User: How does a nanobody grip a site where acidic side chains, arginines and small nonpolar patches lie close together? My target is a eukaryotic NFACT RNA-binding domain-containing protein.

Target sequence: MVFYFKARPEDGDYTIFMGIDKHENEELIKYGFPEDIWFHVDKMSSAHVYLRLPKGRTIEDIPEGVLEDCAQLVKANSIQGNKVNDVDVVYTPWQNLKKTASMDVGQVGFHNPRMVRTVKVEKRINDIINQLNRTKVERQPDLKGAFIILVLKLCPPPPLCFPSLLTFSLTSF

Starting nanobody: QVQLVESGGGLVQPGRSLRLSCAASGYTVSRGYMAWYRQAPGKQRELVASIDYRGILEYADSVKGRFTISRDNGKNTVYLQMNSLKPEDTAVYYCNVDGDTYWGQGTQVTVSS

Computed backbone of the complex, before any changes:
Amino acid sequence: MVFYFKARPEDGDYTIFMGIDKHENEELIKYGFPEDIWFHVDKMSSAHVYLRLPKGRTIEDIPEGVLEDCAQLVKANSIQGNKVNDVDVVYTPWQNLKKTASMDVGQVGFHNPRMVRTVKVEKRINDIINQLNRTKVERQPDLKGAFIILVLKLCPPPPLCFPSLLTFSLTSF
Amino acid sequence: QVQLVESGGGLVQPGRSLRLSCAASGYTVSRGYMAWYRQAPGKQRELVASIDYRGILEYADSVKGRFTISRDNGKNTVYLQMNSLKPEDTAVYYCNVDGDTYWGQGTQVTVSS
Repeated sequence: MVFYFKARPEDGDYTIFMGIDKHENEELIKYGFPEDIWFHVDKMSSAHVYLRLPKGRTIEDIPEGVLEDCAQLVKANSIQGNKVNDVDVVYTPWQNLKKTASMDVGQVGFHNPRMVRTVKVEKRINDIINQLNRTKVERQPDLKGAFIILVLKLCPPPPLCFPSLLTFSLTSF
Repeated sequence: QVQLVESGGGLVQPGRSLRLSCAASGYTVSRGYMAWYRQAPGKQRELVASIDYRGILEYADSVKGRFTISRDNGKNTVYLQMNSLKPEDTAVYYCNVDGDTYWGQGTQVTVSS
């Protein structure tokens, strides 16, 4: 089960989602979409927050308000991150997440650290958190058409190894 | 989309200084990786200086102590301050963001007597 949120409506229709616990976080790390952007408080234990971008949009296309919503949400839902000011929040495409067999639950690396971004969150903004929480629903994540991160790097994530036609197939819903 | 425009190159005498600029659009320099590379004729492109996503700076050994990478977030611009220039620093200098994804057109730096 996963928590789903809507970002501020004035910047468009953006869905944000977050794992309930560290075990659900493992499933979300394993199964994702090319359009998903992962958010985490840097250098500490943290919630895992994802932004689902519309197809054709990139990490550079995130509206500033939506970026702020994601950064605030991940900070507020991180035990240590919620207690301190001036945290850095890192974010990167889901495809850039690297999970190997030797890593602990909740631990991730990056395939390319140069694709990682950082945004500073000076303090919790309660109005933002309250607005996000008013949209919060708990439901089963939709993994139809999701891709898998390979444990051993014999091949990049599925969009790079498999024909893109499989990604555009009308095979599910 | 992402565009990078380098400037500030030129012909200078040994021991002088230059400051290169990389103006970015469609990429927020305060939030991500930025690097300067250079390529001399007949040589491979090499890293000169970088700022990673945590703000950690790296320099090639050949420029350490002489070159400084910095950024101005208000202008969305990255700089390379090059002091005590040597003939060996003669190259085309390239700005890079996001790893291997986005490159500028390059600016020529020539250090000669």

Model: It has to complement each charge without clashing with its neighbors, while covering the nonpolar surface. Every structure and outcome here is computed, and none is measured. Residues are numbered sequentially along each chain, not by an antibody scheme, and the reference is the best design so far.

User: The binder's Gly26, in CDR1, only grazes target Glu60. Does G26R leave the target more firmly bound?

Model: Yes, more firmly in the prediction, and this candidate becomes the reference. Arg26 forms a salt bridge with target Asp61. That apparently outweighs the costs near target Glu60, which loses contact with binder Tyr27 and now lies close to the like-charged binder Asp98.

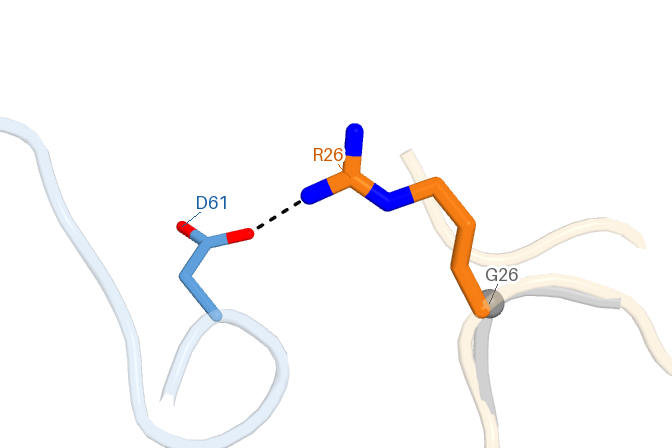
G26R beside target Asp61, with the old side chain gray, the new one orange and target residues blue. These views use one predicted model apiece and draw its polar contacts as dashes; the text follows the consensus of the predictions, so the two can differ.

User: Binder Arg31, in CDR1, pairs with target Glu64, rests against Leu67 and Thr118, and shares a backbone hydrogen bond with Thr118. Arg54, in CDR2, pairs with target Asp42 and lies against the like-charged Lys43. Does R31H with R54N lose or gain affinity?

Model: It loses a great deal of predicted affinity, and no reliable pose emerges. Removing the salt bridges may be responsible, but this candidate cannot separate the edits.

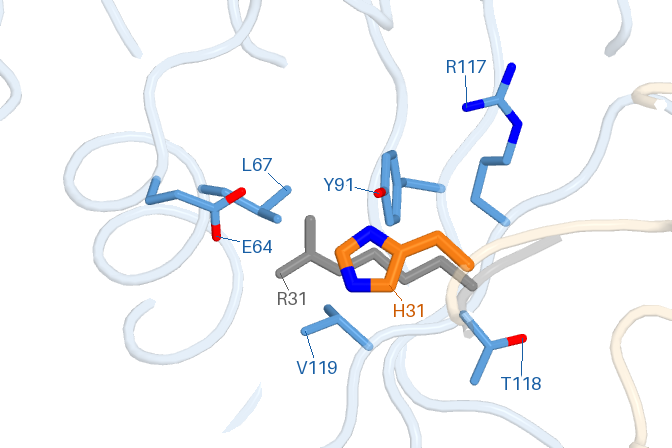
R31H overlaid on the earlier pose, near target Glu64, Tyr91 and Thr118.

User: Binder Tyr53, in CDR2, covers target Val90 and Val116 and has a backbone hydrogen bond to Thr118. Is Y53F tolerated alongside R31Y, which replaces the arginine paired with Glu64?

Model: No, predicted affinity falls sharply. The binder cannot be placed with confidence, so contacts do not reveal whether the bulky ring at 31 or the missing hydroxyl at 53 matters more.

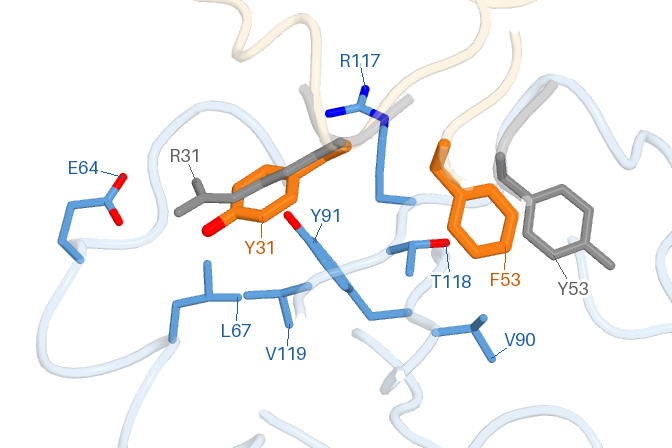
R31Y and Y53F overlaid on the earlier pose, near target Glu64, Val90 and Thr118.

User: What is R31H likely to do when combined with I56N? It again removes the partner of target Glu64, while binder Ile56, in CDR2, has no lasting contact.

Model: Likely nothing to modelled binding, so the reference stays. His31 keeps the backbone bond to target Thr118, hydrogen-bonds to Tyr91 and nestles against Thr118 and Val119. Binder Gly99 also gains a backbone bond with target Arg114. These may offset the lost salt bridge, which casts suspicion on R54N in the earlier pairing.

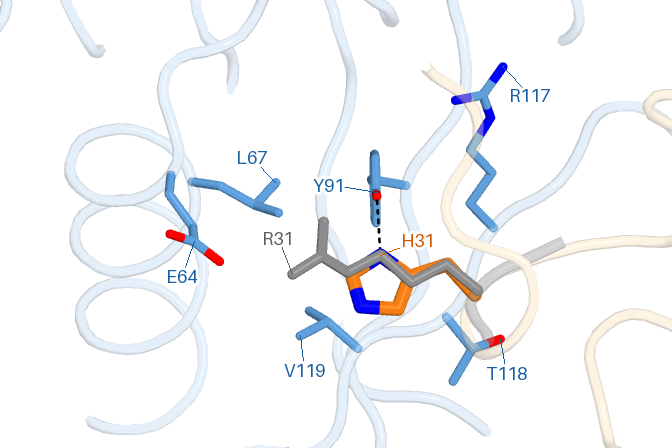
R31H among target Glu64, Tyr91, Thr118 and Val119.

User: Binder Arg26 pairs with target Asp61, and Thr101, in CDR3, makes no consistent contact. Is R26G with T101D a downgrade from the reference?

Model: Yes, a large predicted downgrade, with no dependable pose. Giving up the Asp61 bridge probably contributes, and the added negative charge may too, though its share is unknown.

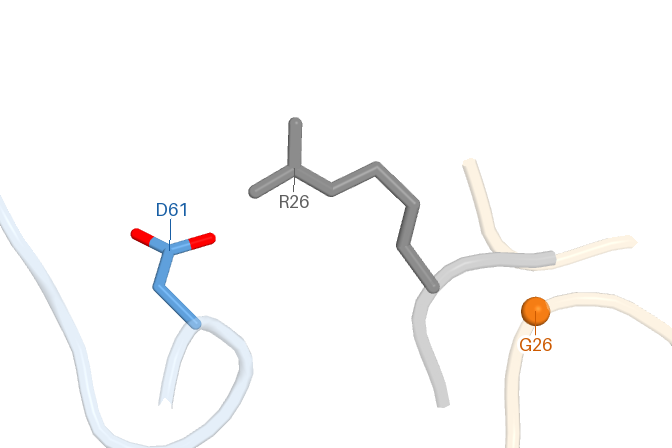
R26G beside target Asp61.

User: Binder Asp100, in CDR3, just brushes target Arg114. Does D100E strengthen or weaken the complex?

Model: Neither, as computed, and the edit is not kept. Glu100 finds no lasting partner, so its extra reach seems to buy nothing.

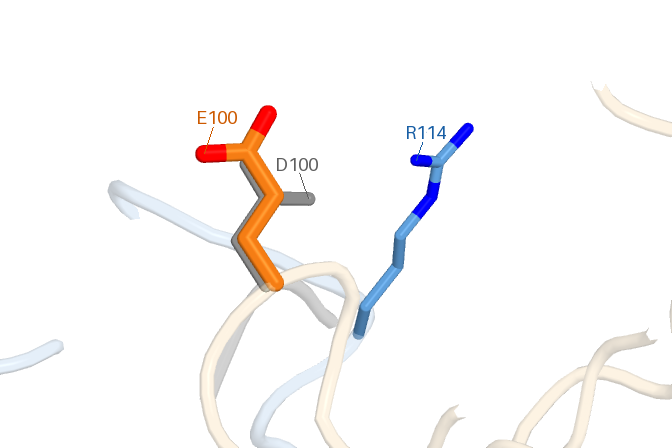
D100E beside target Arg114.

User: R26V replaces the binder arginine that pairs with target Asp61. Is the target held more firmly?

Model: No, less firmly in the prediction. Val26 only skims target Glu60. Like glycine, valine cannot make a salt bridge, which suggests that this position benefits from a long, positive side chain.

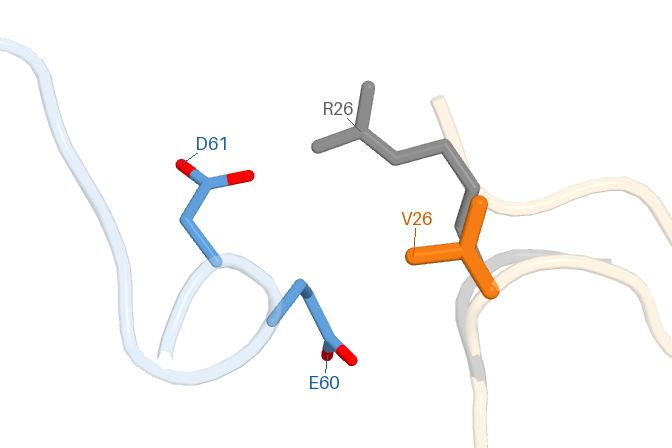
R26V near target Glu60 and Asp61.

User: Does R31L alone lose or gain affinity, given the arginine's contacts with target Glu64, Leu67 and Thr118?

Model: It loses heavily in predicted affinity, and its placement is uncertain. Leucine can offer neither arginine's salt bridge nor histidine's side-chain hydrogen bond, so this position seems to need a polar group of suitable shape.

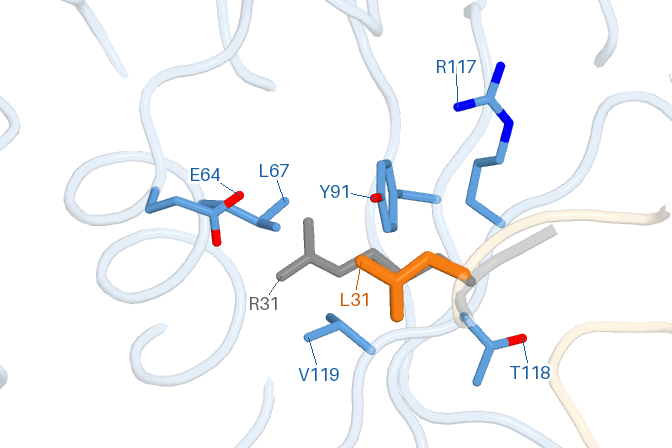
R31L overlaid on the earlier pose, near target Glu64, Leu67 and Thr118.

User: Binder Thr28, in CDR1, has no regular partner on the target. Is T28R tolerated without loss of affinity?

Model: Yes, with predicted affinity about unchanged, and the reference stays. Arg28 makes no persistent contact in this candidate, which probably explains the lack of effect.

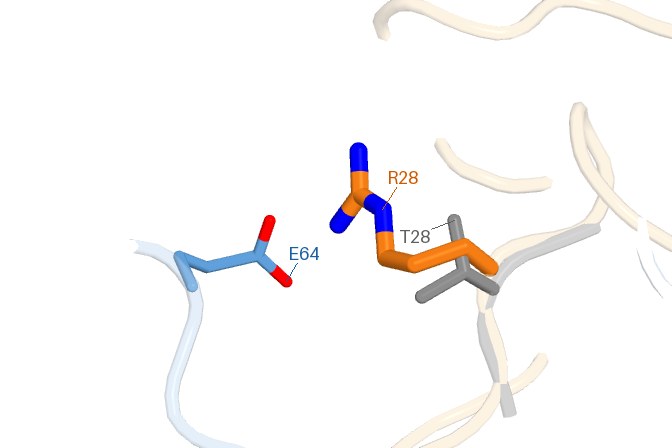
T28R near target Glu64.

User: What are T28R and R31H likely to do together? In the reference, Thr28 is unengaged and Arg31 touches target Glu64, Leu67 and Thr118.

Model: Likely enhance binding, according to the prediction, and both enter the reference. Arg28 takes over the Glu64 salt bridge and the Leu67 contact, and hydrogen-bonds to the backbone of target Ile62. His31 again engages target Tyr91, Thr118 and Val119. Neither edit brings a gain in the earlier candidates, so they appear to cooperate: histidine vacates a spot that the new arginine fills.

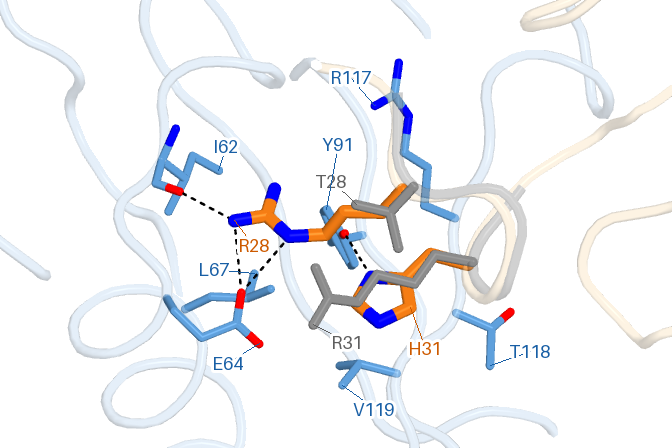
T28R and R31H among target Ile62, Glu64, Leu67, Tyr91 and Thr118.

User: Binder Arg28 now touches target Ile62, Glu64 and Leu67, while Tyr33, also in CDR1, leans on target Arg114. Is R28K with Y33M a downgrade?

Model: Yes, a severe one as modelled, leaving no trustworthy pose. Lysine keeps the charge but lacks arginine's broad hydrogen-bonding group, and methionine has no flat ring to set against Arg114. Either loss could be responsible.

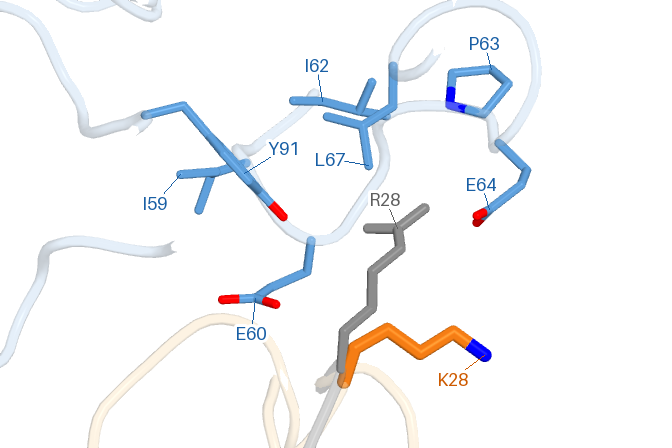
R28K overlaid on the earlier pose, near target Ile62, Glu64 and Leu67.

User: Neither binder Met34, in CDR1, nor Ile56 stays in contact with the target. Does M34T with I56N strengthen or weaken the complex?

Model: It strengthens the predicted complex, and both edits are carried forward. Neither new residue engages the target steadily, so the contacts do not explain the gain, and neither edit can take sole credit.

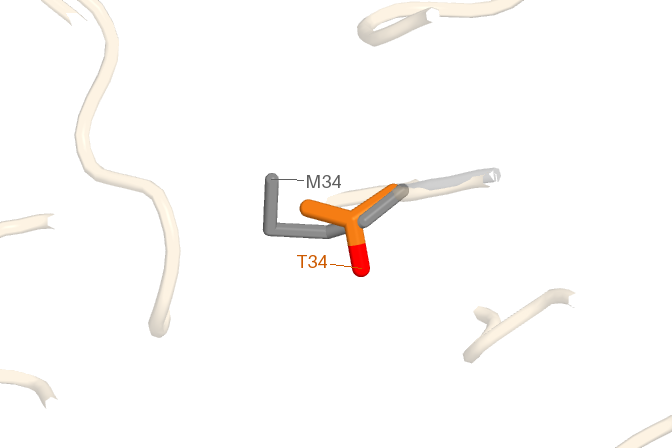
M34T, with no target residue close enough to draw.

User: Binder Tyr27, in CDR1, lies against target Arg117. Does Y27E hold the target more firmly than the reference does?

Model: No, far less firmly in the prediction. Glu27 ends up near the like-charged target Glu64. Binder His31 loses its packing against Thr118 and Val119, and binder Asp98 loses its hold on Met115. Repulsion and the missing ring plausibly disturb the wider interface.

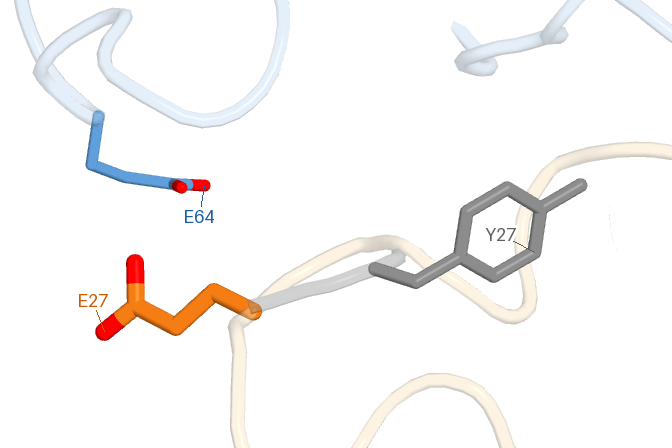
Y27E near target Glu64, with the old binder overlaid on the new pose.

User: Binder Asp98, in CDR3, bridges to target Arg117, touches Met115 and sits near Glu60. Does D98E lose or gain affinity?

Model: It loses predicted affinity. Glu98 keeps the same partners, but the backbone bond between binder Gly99 and target Arg114 disappears. Accommodating the longer side chain may shift the loop.

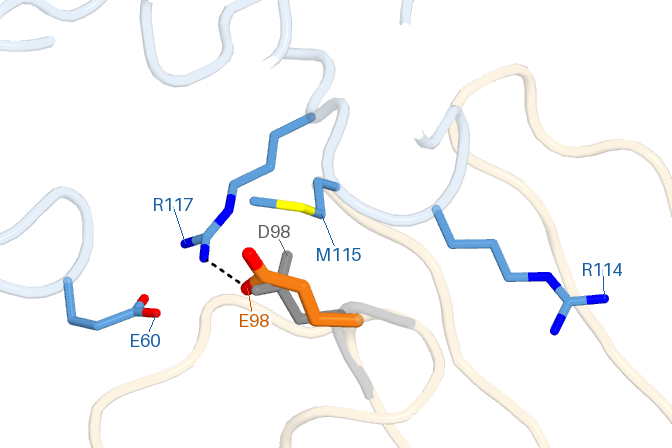
D98E among target Glu60, Arg114, Met115 and Arg117.

User: Is G99S tolerated, given that this CDR3 glycine bonds backbone to backbone with target Arg114?

Model: Yes, computed affinity is essentially unchanged, and the reference stays. Ser99 only brushes target Asn112, Arg114 and Met115, but binder Asp100 gains a salt bridge with Arg114, which may compensate for the lost bond.

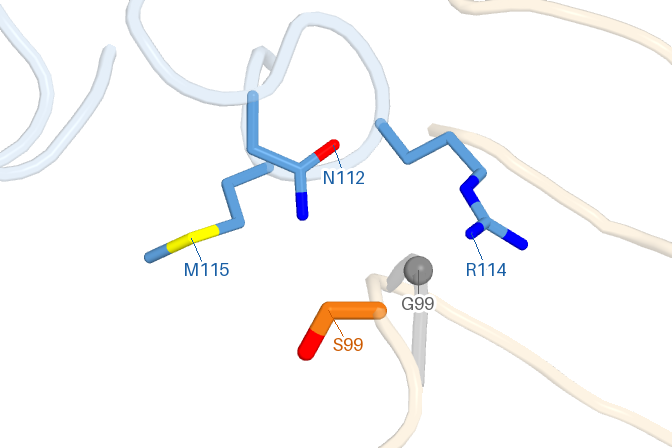
G99S near target Asn112, Arg114 and Met115.

User: Which design comes out best overall?

Model: The one carrying G26R, T28R, R31H, M34T and I56N. It is predicted to bind far better than the start, with a confidently modelled interface.

Final nanobody: QVQLVESGGGLVQPGRSLRLSCAASRYRVSHGYTAWYRQAPGKQRELVASIDYRGNLEYADSVKGRFTISRDNGKNTVYLQMNSLKPEDTAVYYCNVDGDTYWGQGTQVTVSS

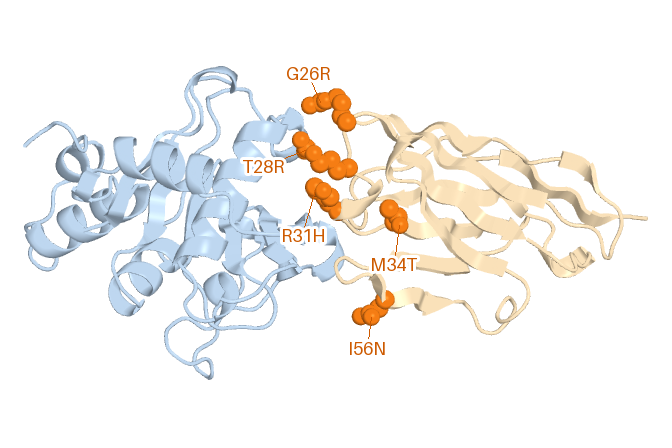
The final complex, with the target pale blue, the binder pale orange and side chains that differ from the start as orange spheres.

User: What does this target want from a binder?

Model: The predictions favor arginines at binder positions 26 and 28, facing target Asp61 and Glu64, together with histidine at 31 against target Tyr91 and the strand carrying Thr118. They also favor Tyr27 and the short, acidic Asp98 around target Arg117. Thr34 and Asn56 help as a pair, for reasons that remain unclear.

The rest of the modelled interface includes binder Tyr33, framework Tyr37 and the Gly99 backbone at target Arg114, Tyr53 over target Val90, Pro113 and Val116, and Arg54 at target Asp42. No candidate isolates the contributions of those tyrosines or Arg54.

The predictions argue against glycine or valine at 26, glutamate at 27, leucine at 31 and a longer acid at 98. Added positive charge appears to pay only where an acidic partner is free to receive it.